# Swapping side chains on a minibinder for an SCP2 domain protein

The target is an SCP2 domain-containing protein from Hyphomicrobiales, possibly just one domain of it, and the binder is a 63-residue helical miniprotein. Every structure and binding effect here is inferred by computation rather than observed in an experiment.

Target sequence: MTPSPDATDDAVTRAFAGLPALLDEAPRLVARGRLLDCDCLIGPMARPFHAAIRAGRIVELAPSPVLMRSWRFSYRATPQAWSAYWQAEPKPGWHDLLALTKRGEAVLEGDLHPFMAHLQYFKDLLALPRQHFAAAVS

Starting binder: SMYLEELYRLIENGDYKGLDAKFKEVVKVLSKEELFELFVDVAAKYPNPYIDEAGSEYMKLAQ

In silico complex, binder last:
Amino acid sequence: MTPSPDATDDAVTRAFAGLPALLDEAPRLVARGRLLDCDCLIGPMARPFHAAIRAGRIVELAPSPVLMRSWRFSYRATPQAWSAYWQAEPKPGWHDLLALTKRGEAVLEGDLHPFMAHLQYFKDLLALPRQHFAAAVS
Amino acid sequence: SMYLEELYRLIENGDYKGLDAKFKEVVKVLSKEELFELFVDVAAKYPNPYIDEAGSEYMKLAQ
Repeated sequence: MTPSPDATDDAVTRAFAGLPALLDEAPRLVARGRLLDCDCLIGPMARPFHAAIRAGRIVELAPSPVLMRSWRFSYRATPQAWSAYWQAEPKPGWHDLLALTKRGEAVLEGDLHPFMAHLQYFKDLLALPRQHFAAAVS
Repeated sequence: SMYLEELYRLIENGDYKGLDAKFKEVVKVLSKEELFELFVDVAAKYPNPYIDEAGSEYMKLAQ
């Protein structure tokens, strides 16, 4: 049984909302980002979150609308792309943040320096929901 | 680009010393935007934590 598009969007939104708690439980990942201070947009294409990252921790995560908030870069992807990315064994082309952009399923925009200078940190951060997501929506 | 094809060849051959040397070269000769586009293409084709970390270190040197 395939979940409805609205159910997928809701599950993806919930996964992002839980991201600060998941990151706080990953002290090695936090430590790898200790020199990273960055405001960014991350999330579903239509309703991203504004994340304030300080010393590798998400100190504030604000849901859309994100008007009047400044940010350095934005990484947004369709709910379907996030669902595929968070499978325990993602298919090739759906397994990597930059592969998603090449497929047209994600948009990376803005000042890309903090993202590319800390690429593996962001890949590991945005993969954190993989731990539980497939079990929650299968 | 000629740099992109050479980077792909170095990665596929497992020539990581050559890869490091090529990254050092491109940082000196490419603009910031050209470097980002190059690294995005490499990272998209060869998702690998070592390549990601190496490229990120060179992106930090690009100003």

The starting design meets the target mainly with its third and fourth helices. On helix 3, Lys32 and Phe36 lie against the target's His113, while Phe36, Phe39 and Val40 gather around target Met116. Further along, Asp41 pairs with target Lys102, and Ala44 rests on target Leu98 and Lys102. Pro47, in the connecting loop, touches target His95 and Asp96.

On helix 4, Asp52 and Glu53 form salt bridges with the target's Lys123 and Arg32, respectively. Ser56 hydrogen-bonds to the target backbone, and Met59 and Lys60 cover target Ala117.

Each variant is built on the running best and compared with it. Swaps always refer to binder residues.

## 1. Met59Gly

As I read the prediction, Met59Gly is a large loss for binding. Met59 lies across the target's Met116 and Ala117 and makes a backbone hydrogen bond to His113. With glycine, the binder has no reliable placement on the target. Glycine could still make the backbone bond, so the likely costs are the missing nonpolar side chain and a floppier helix 4.

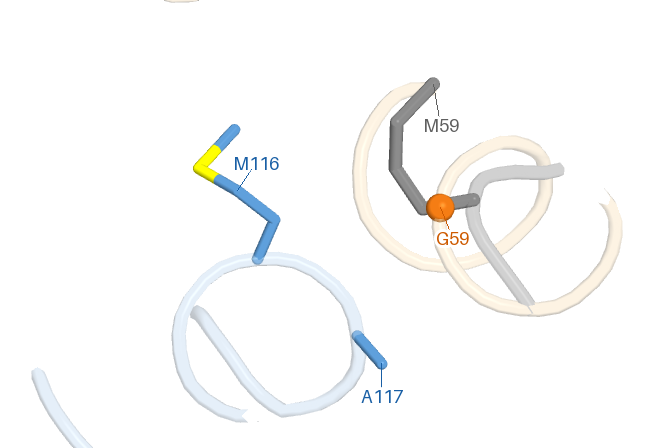
Met59Gly beside target Met116 and Ala117, with the old side chain in gray, the new residue in orange and target residues in blue. Dashes in these pictures mark polar contacts in a single prediction; the description keeps to bonds found in a majority of the models.

## 2. Phe39Val

Under Phe39Val, predicted binding is far worse. The phenylalanine ring covers the target's Met116 and Leu119, and the valine variant finds no convincing way to dock. Valine is also hydrophobic, but probably too short to span both residues.

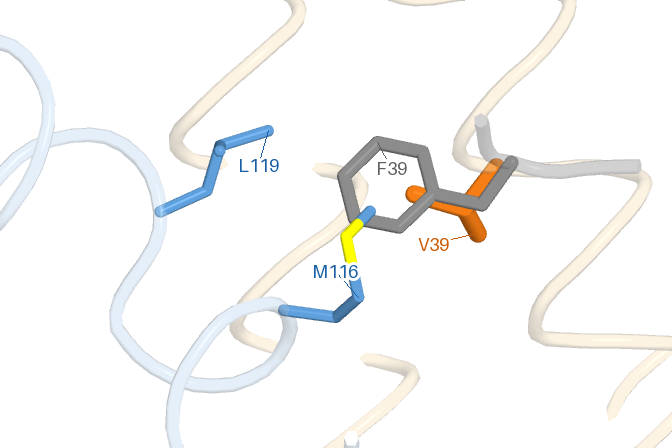
Phe39Val with target Met116 and Leu119.

## 3. Leu7Met

The computed effect of Leu7Met on binding is favorable. Position 7 is on helix 1, and neither leucine nor methionine keeps in contact with the target. The interface offers no explanation, though the more flexible methionine might adjust the binder's internal packing. Met7 joins the running best.

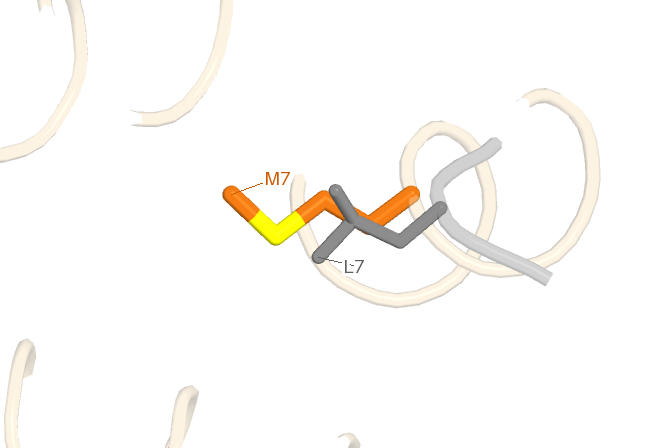
Leu7Met, with no target residue near enough to draw.

## 4. Phe36Tyr + Ala44Asp + Asn48His + Pro49Gly

With Phe36Tyr + Ala44Asp + Asn48His + Pro49Gly, predicted binding deteriorates sharply relative to the running best. Beforehand, Phe36 touches target His113, Ala44 meets Leu98 and Lys102, and Pro49 rests on Gln120, while Asn48 has no lasting contact. Afterward, the complex is too uncertain to read. A charge beside target Leu98 and a flexible glycine at the start of helix 4 are both suspects, but this variant cannot separate them.

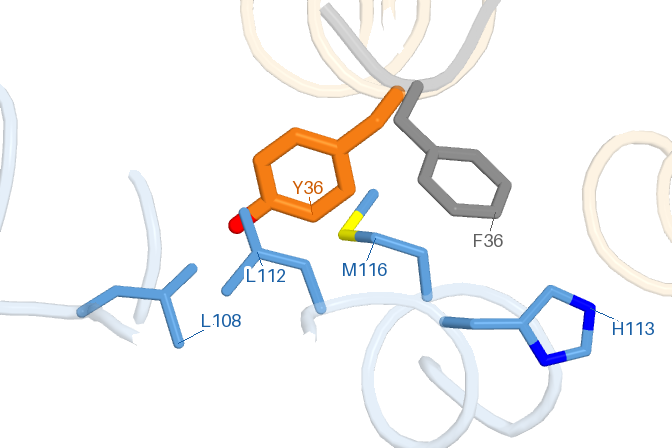
Phe36Tyr, laid onto the earlier design's pose, with target Leu108, Leu112, His113 and Met116.

## 5. Ser56Thr

To my eye, Ser56Thr is a major predicted loss for binding. Ser56 sits against target Ala117 and hydrogen-bonds to the backbone of Met116 and Leu119. Threonine keeps the hydroxyl, yet the binder no longer settles into a dependable position. So close to the target's main chain, there may be no room for an extra methyl group.

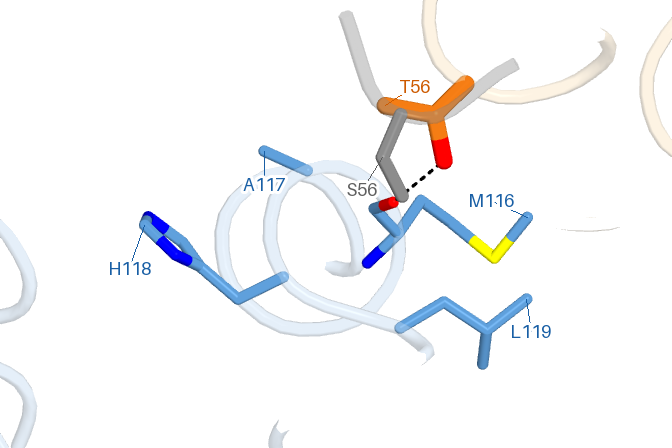
Ser56Thr with target Met116, Ala117, His118 and Leu119.

## 6. Val40Ala + Pro49Asn + Lys60Phe + Gln63Arg

Under Val40Ala + Pro49Asn + Lys60Phe + Gln63Arg, modelled binding is much worse. Val40, Pro49 and Lys60 touch the target's Met116, Gln120 and Ala117, respectively, and Gln63 only grazes His113. The variant yields no trustworthy complex. Trimming position 40 could weaken the hydrophobic cover over Met116, though any of the swaps may contribute.

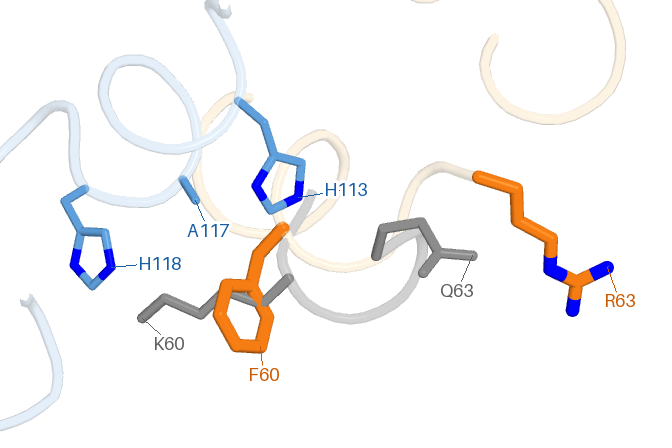
Lys60Phe and Gln63Arg with target His113, Ala117 and His118.

## 7. Phe36Glu

The predicted effect of Phe36Glu on binding is strongly favorable. In the running best, the phenylalanine simply leans on target His113. Glutamate hydrogen-bonds to that residue's backbone and lies against Leu112, and the binder's Met59 now nestles against His113 too.

A carboxylate can accept a hydrogen bond from an exposed backbone NH, which a phenyl ring is poorly suited to do. That plausibly outweighs the like charge of nearby target Asp111. Glu36 is carried forward.

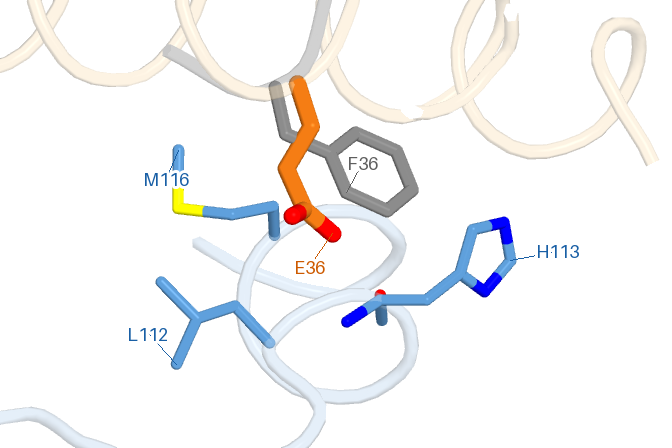
Phe36Glu with target Leu112, His113 and Met116.

## 8. Val40Met + Asn48Asp + Pro49Lys + Asp52Ser

With Val40Met + Asn48Asp + Pro49Lys + Asp52Ser, computed binding improves on the running best. Where Val40 reaches only target Met116, methionine also reaches Leu98 and Leu108. Ser52 stays against target Leu119 and trades aspartate's salt bridge with Lys123 for hydrogen bonds to Gln120 and Lys123. The backbone of binder Pro47 also gains a hydrogen bond to Lys123.

Lys49 keeps proline's contact with target Gln120 but brings a positive charge near Arg32. Position 48 still has no steady partner, and Met59 loses its packing against target His113. Wider hydrophobic coverage and new hydrogen bonds may outweigh the costs, but the credit belongs to the set, and all four swaps are kept.

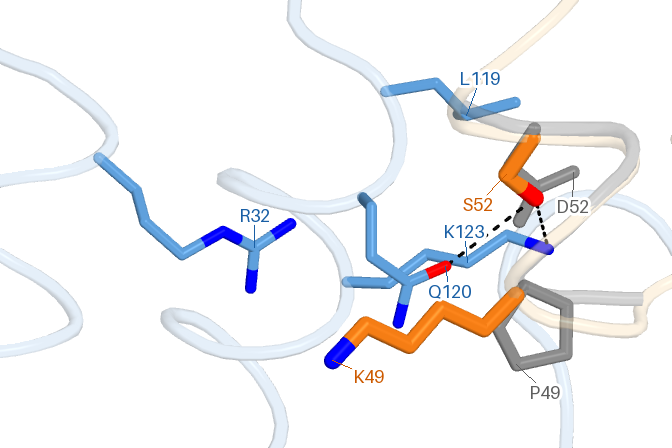
Asp52Ser and Pro49Lys with target Arg32, Leu119, Gln120 and Lys123.

## 9. Ala44Asp

The way I see it, Ala44Asp is a severe loss for predicted binding. Alanine fits against the target's Leu98 and Lys102, whereas aspartate leaves the docking unresolved. The lysine might look like a salt-bridge partner, but the carboxylate would probably be crowded against the leucine and close to target Asp96. This swap may also be enough to explain variant 4.

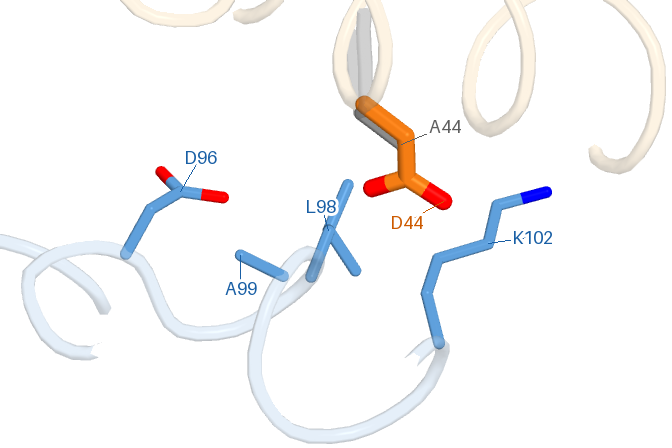
Ala44Asp, laid onto the earlier design's pose, with target Asp96, Leu98, Ala99 and Lys102.

## 10. Asp41Gln + Pro47Trp + Met59Arg + Gln63Ser

Under Asp41Gln + Pro47Trp + Met59Arg + Gln63Ser, binding is expected to be far worse. In the running best, Asp41 pairs with target Lys102, Pro47 contacts Asp96 and Lys123, and Met59 covers Met116 and Ala117. Gln63 has no persistent contact. No credible arrangement emerges for the variant. Tryptophan may crowd the loop, and arginine puts a charge over a nonpolar patch, but neither is tested alone.

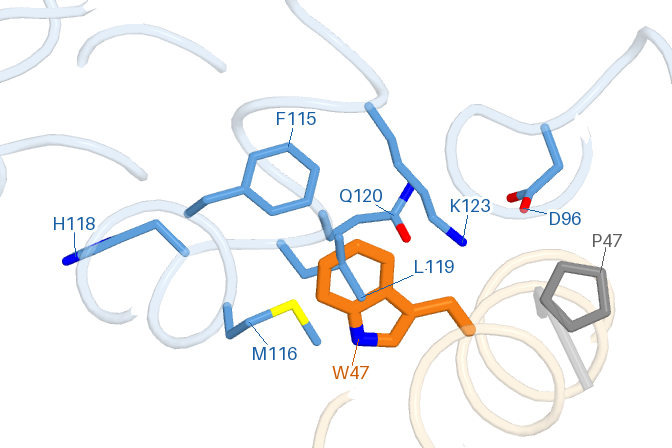
Pro47Trp, laid onto the earlier design's pose, with target Asp96, Phe115, Met116, His118, Leu119, Gln120 and Lys123.

## 11. Ala44Leu + Glu53Arg + Lys60Thr + Gln63His

The modelled effect of Ala44Leu + Glu53Arg + Lys60Thr + Gln63His on binding is strongly unfavorable. Leu44 keeps alanine's contacts and adds target Ala99. Arg53, however, replaces a salt bridge to target Arg32 with a like-charge encounter. Thr60 only brushes target Ala117, which lysine covers, and position 63 remains free.

Elsewhere, Met40 loses target Leu108, and Pro47 loses its hydrogen bond to Lys123. Charge repulsion could be responsible, as could a bulkier residue at 44 nudging the binder outward.

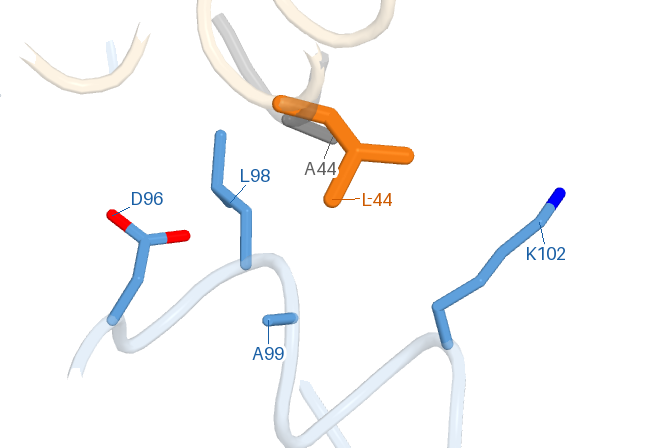
Ala44Leu with target Asp96, Leu98, Ala99 and Lys102.

## 12. Leu30Glu + Glu36Phe + Ala43Val + Ser52Asp

With Leu30Glu + Glu36Phe + Ala43Val + Ser52Asp, predicted binding falls far below the running best, and the binder's position becomes uncertain. The variant gives up Ser52's hydroxyl, which bonds to target Gln120 and Lys123, and reverses the helpful swap at 36, although Glu36's backbone bond is not evident in this running best. It also enlarges Ala43, which skims target Leu98, Leu119 and Lys123, and puts a charge at loop position 30, which has no steady target contact. The blame cannot be assigned to one swap.

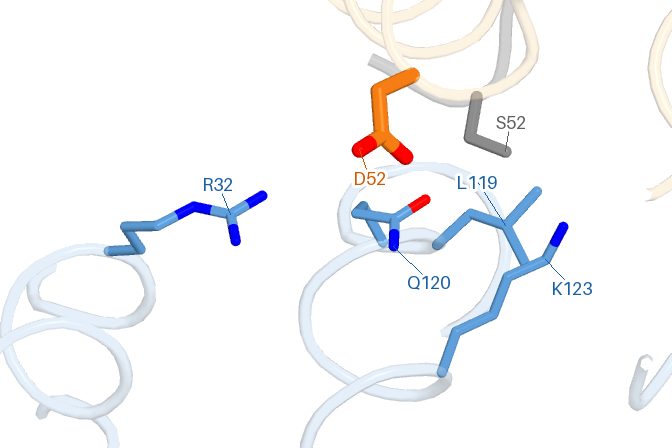
Ser52Asp, laid onto the earlier design's pose, with target Arg32, Leu119, Gln120 and Lys123.

## 13. Leu35Phe + Ile51Val

On my reading, Leu35Phe + Ile51Val is a predicted gain for binding. Neither position holds a contact with the target, before or after, so the effect is presumably indirect, perhaps through repacking of helices 3 and 4. Met59 regains its packing on target His113, and Glu36 no longer sits close to target Asp111, although Glu53 loses its salt bridge to Arg32. Both swaps enter the running best.

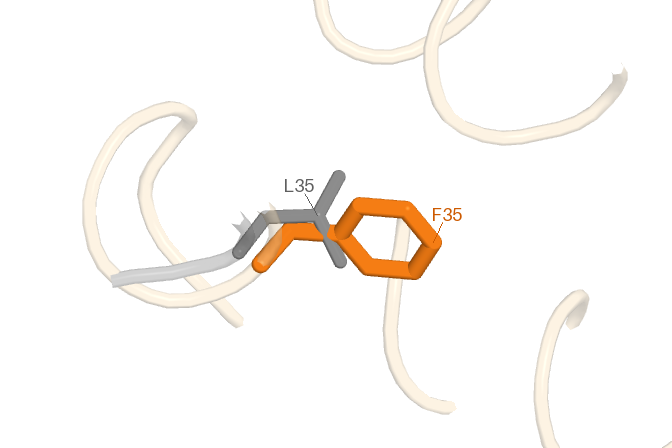
Leu35Phe, with no target residue close enough to show.

## 14. Asp41Glu

Under Asp41Glu, predicted binding is essentially unaffected. By now, Asp41 has no stable link to target Lys102, and the longer glutamate does not establish one. The running best keeps its aspartate.

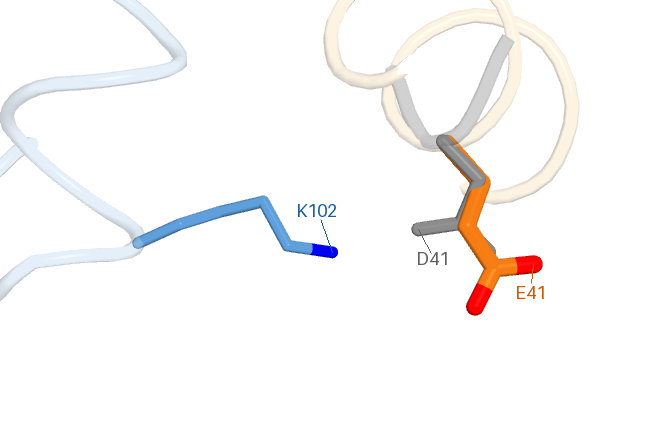
Asp41Glu with target Lys102.

## 15. Ser52Tyr

The computed effect of Ser52Tyr on binding is heavily unfavorable. Serine fits against the target's Leu119 and Gln120 and hydrogen-bonds to Lys123. Tyrosine touches the same residues but bonds to target Asp96 instead. Since the smaller serine and aspartate both appear here in running bests, the ring is probably too bulky, whatever contacts it adds.

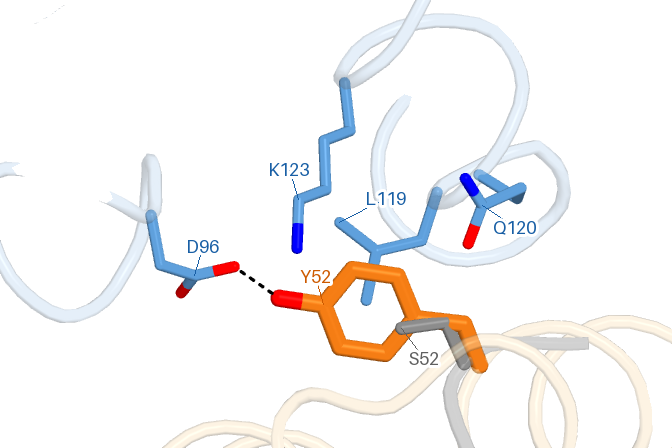
Ser52Tyr with target Asp96, Leu119, Gln120 and Lys123.

## 16. Gln63Arg

With Gln63Arg, modelled binding stays about level with the running best. Neither side chain at the binder's C-terminus engages the target consistently, and glutamine stays. This hints that the other swaps caused the loss in variant 6, though the background has changed since then.

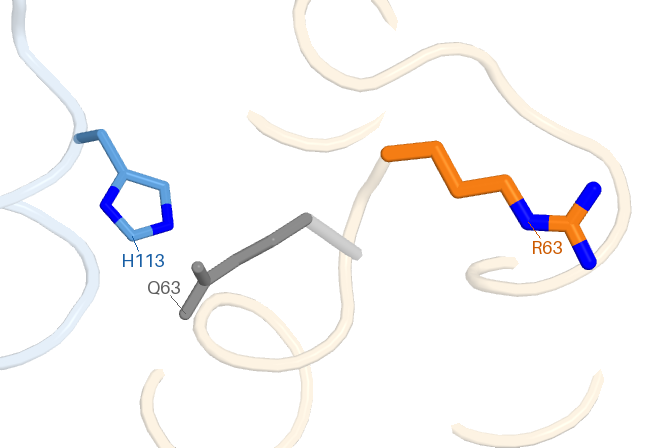
Gln63Arg with target His113.

## What this target wants

The best design overall is variant 13, which carries Leu7Met + Leu35Phe + Phe36Glu + Val40Met + Asn48Asp + Pro49Lys + Ile51Val + Asp52Ser. It is predicted to bind far better than the start, with a confidently modelled interface.

Final binder: SMYLEEMYRLIENGDYKGLDAKFKEVVKVLSKEEFEELFMDVAAKYPDKYVSEAGSEYMKLAQ

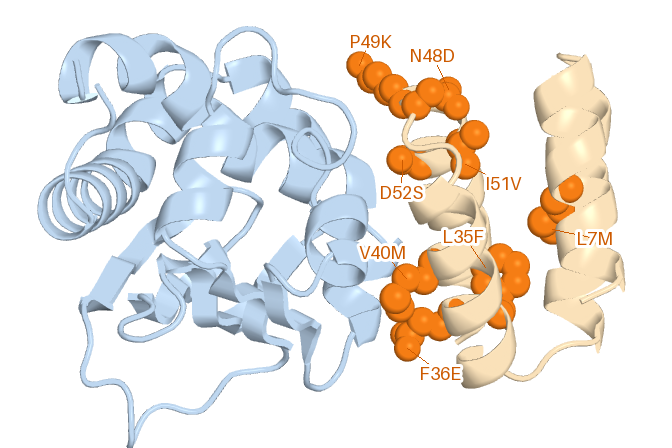
The whole final complex, with the target in pale blue, the binder in pale orange and side chains that differ from the start as orange spheres.

The predictions favor substantial hydrophobic side chains around the target's Met116. Binder Phe39 spans Met116 and Leu119, and Met59 covers His113, Met116 and Ala117. Met40 extends the patch to Leu98, though it arrives as part of a group.

They also favor polar groups that meet the target's backbone: glutamate at binder position 36 for His113, and serine at 56 for Met116 and Leu119. Small residues suit the apparently tight spots, with Ala44 against target Leu98 and Lys102, and Ser52 bonding to Lys123. The starting salt bridges seem dispensable, since none survives in the final design, while positions off the interface, such as 7 and the pair 35 and 51, are worth exploring.

The swaps predicted to hurt most clearly are shrinking 39 or 59, branching at 56, a negative charge at 44 and a large ring at 52. A positive charge at 53, facing target Arg32, is also suspect, though it is never tested alone.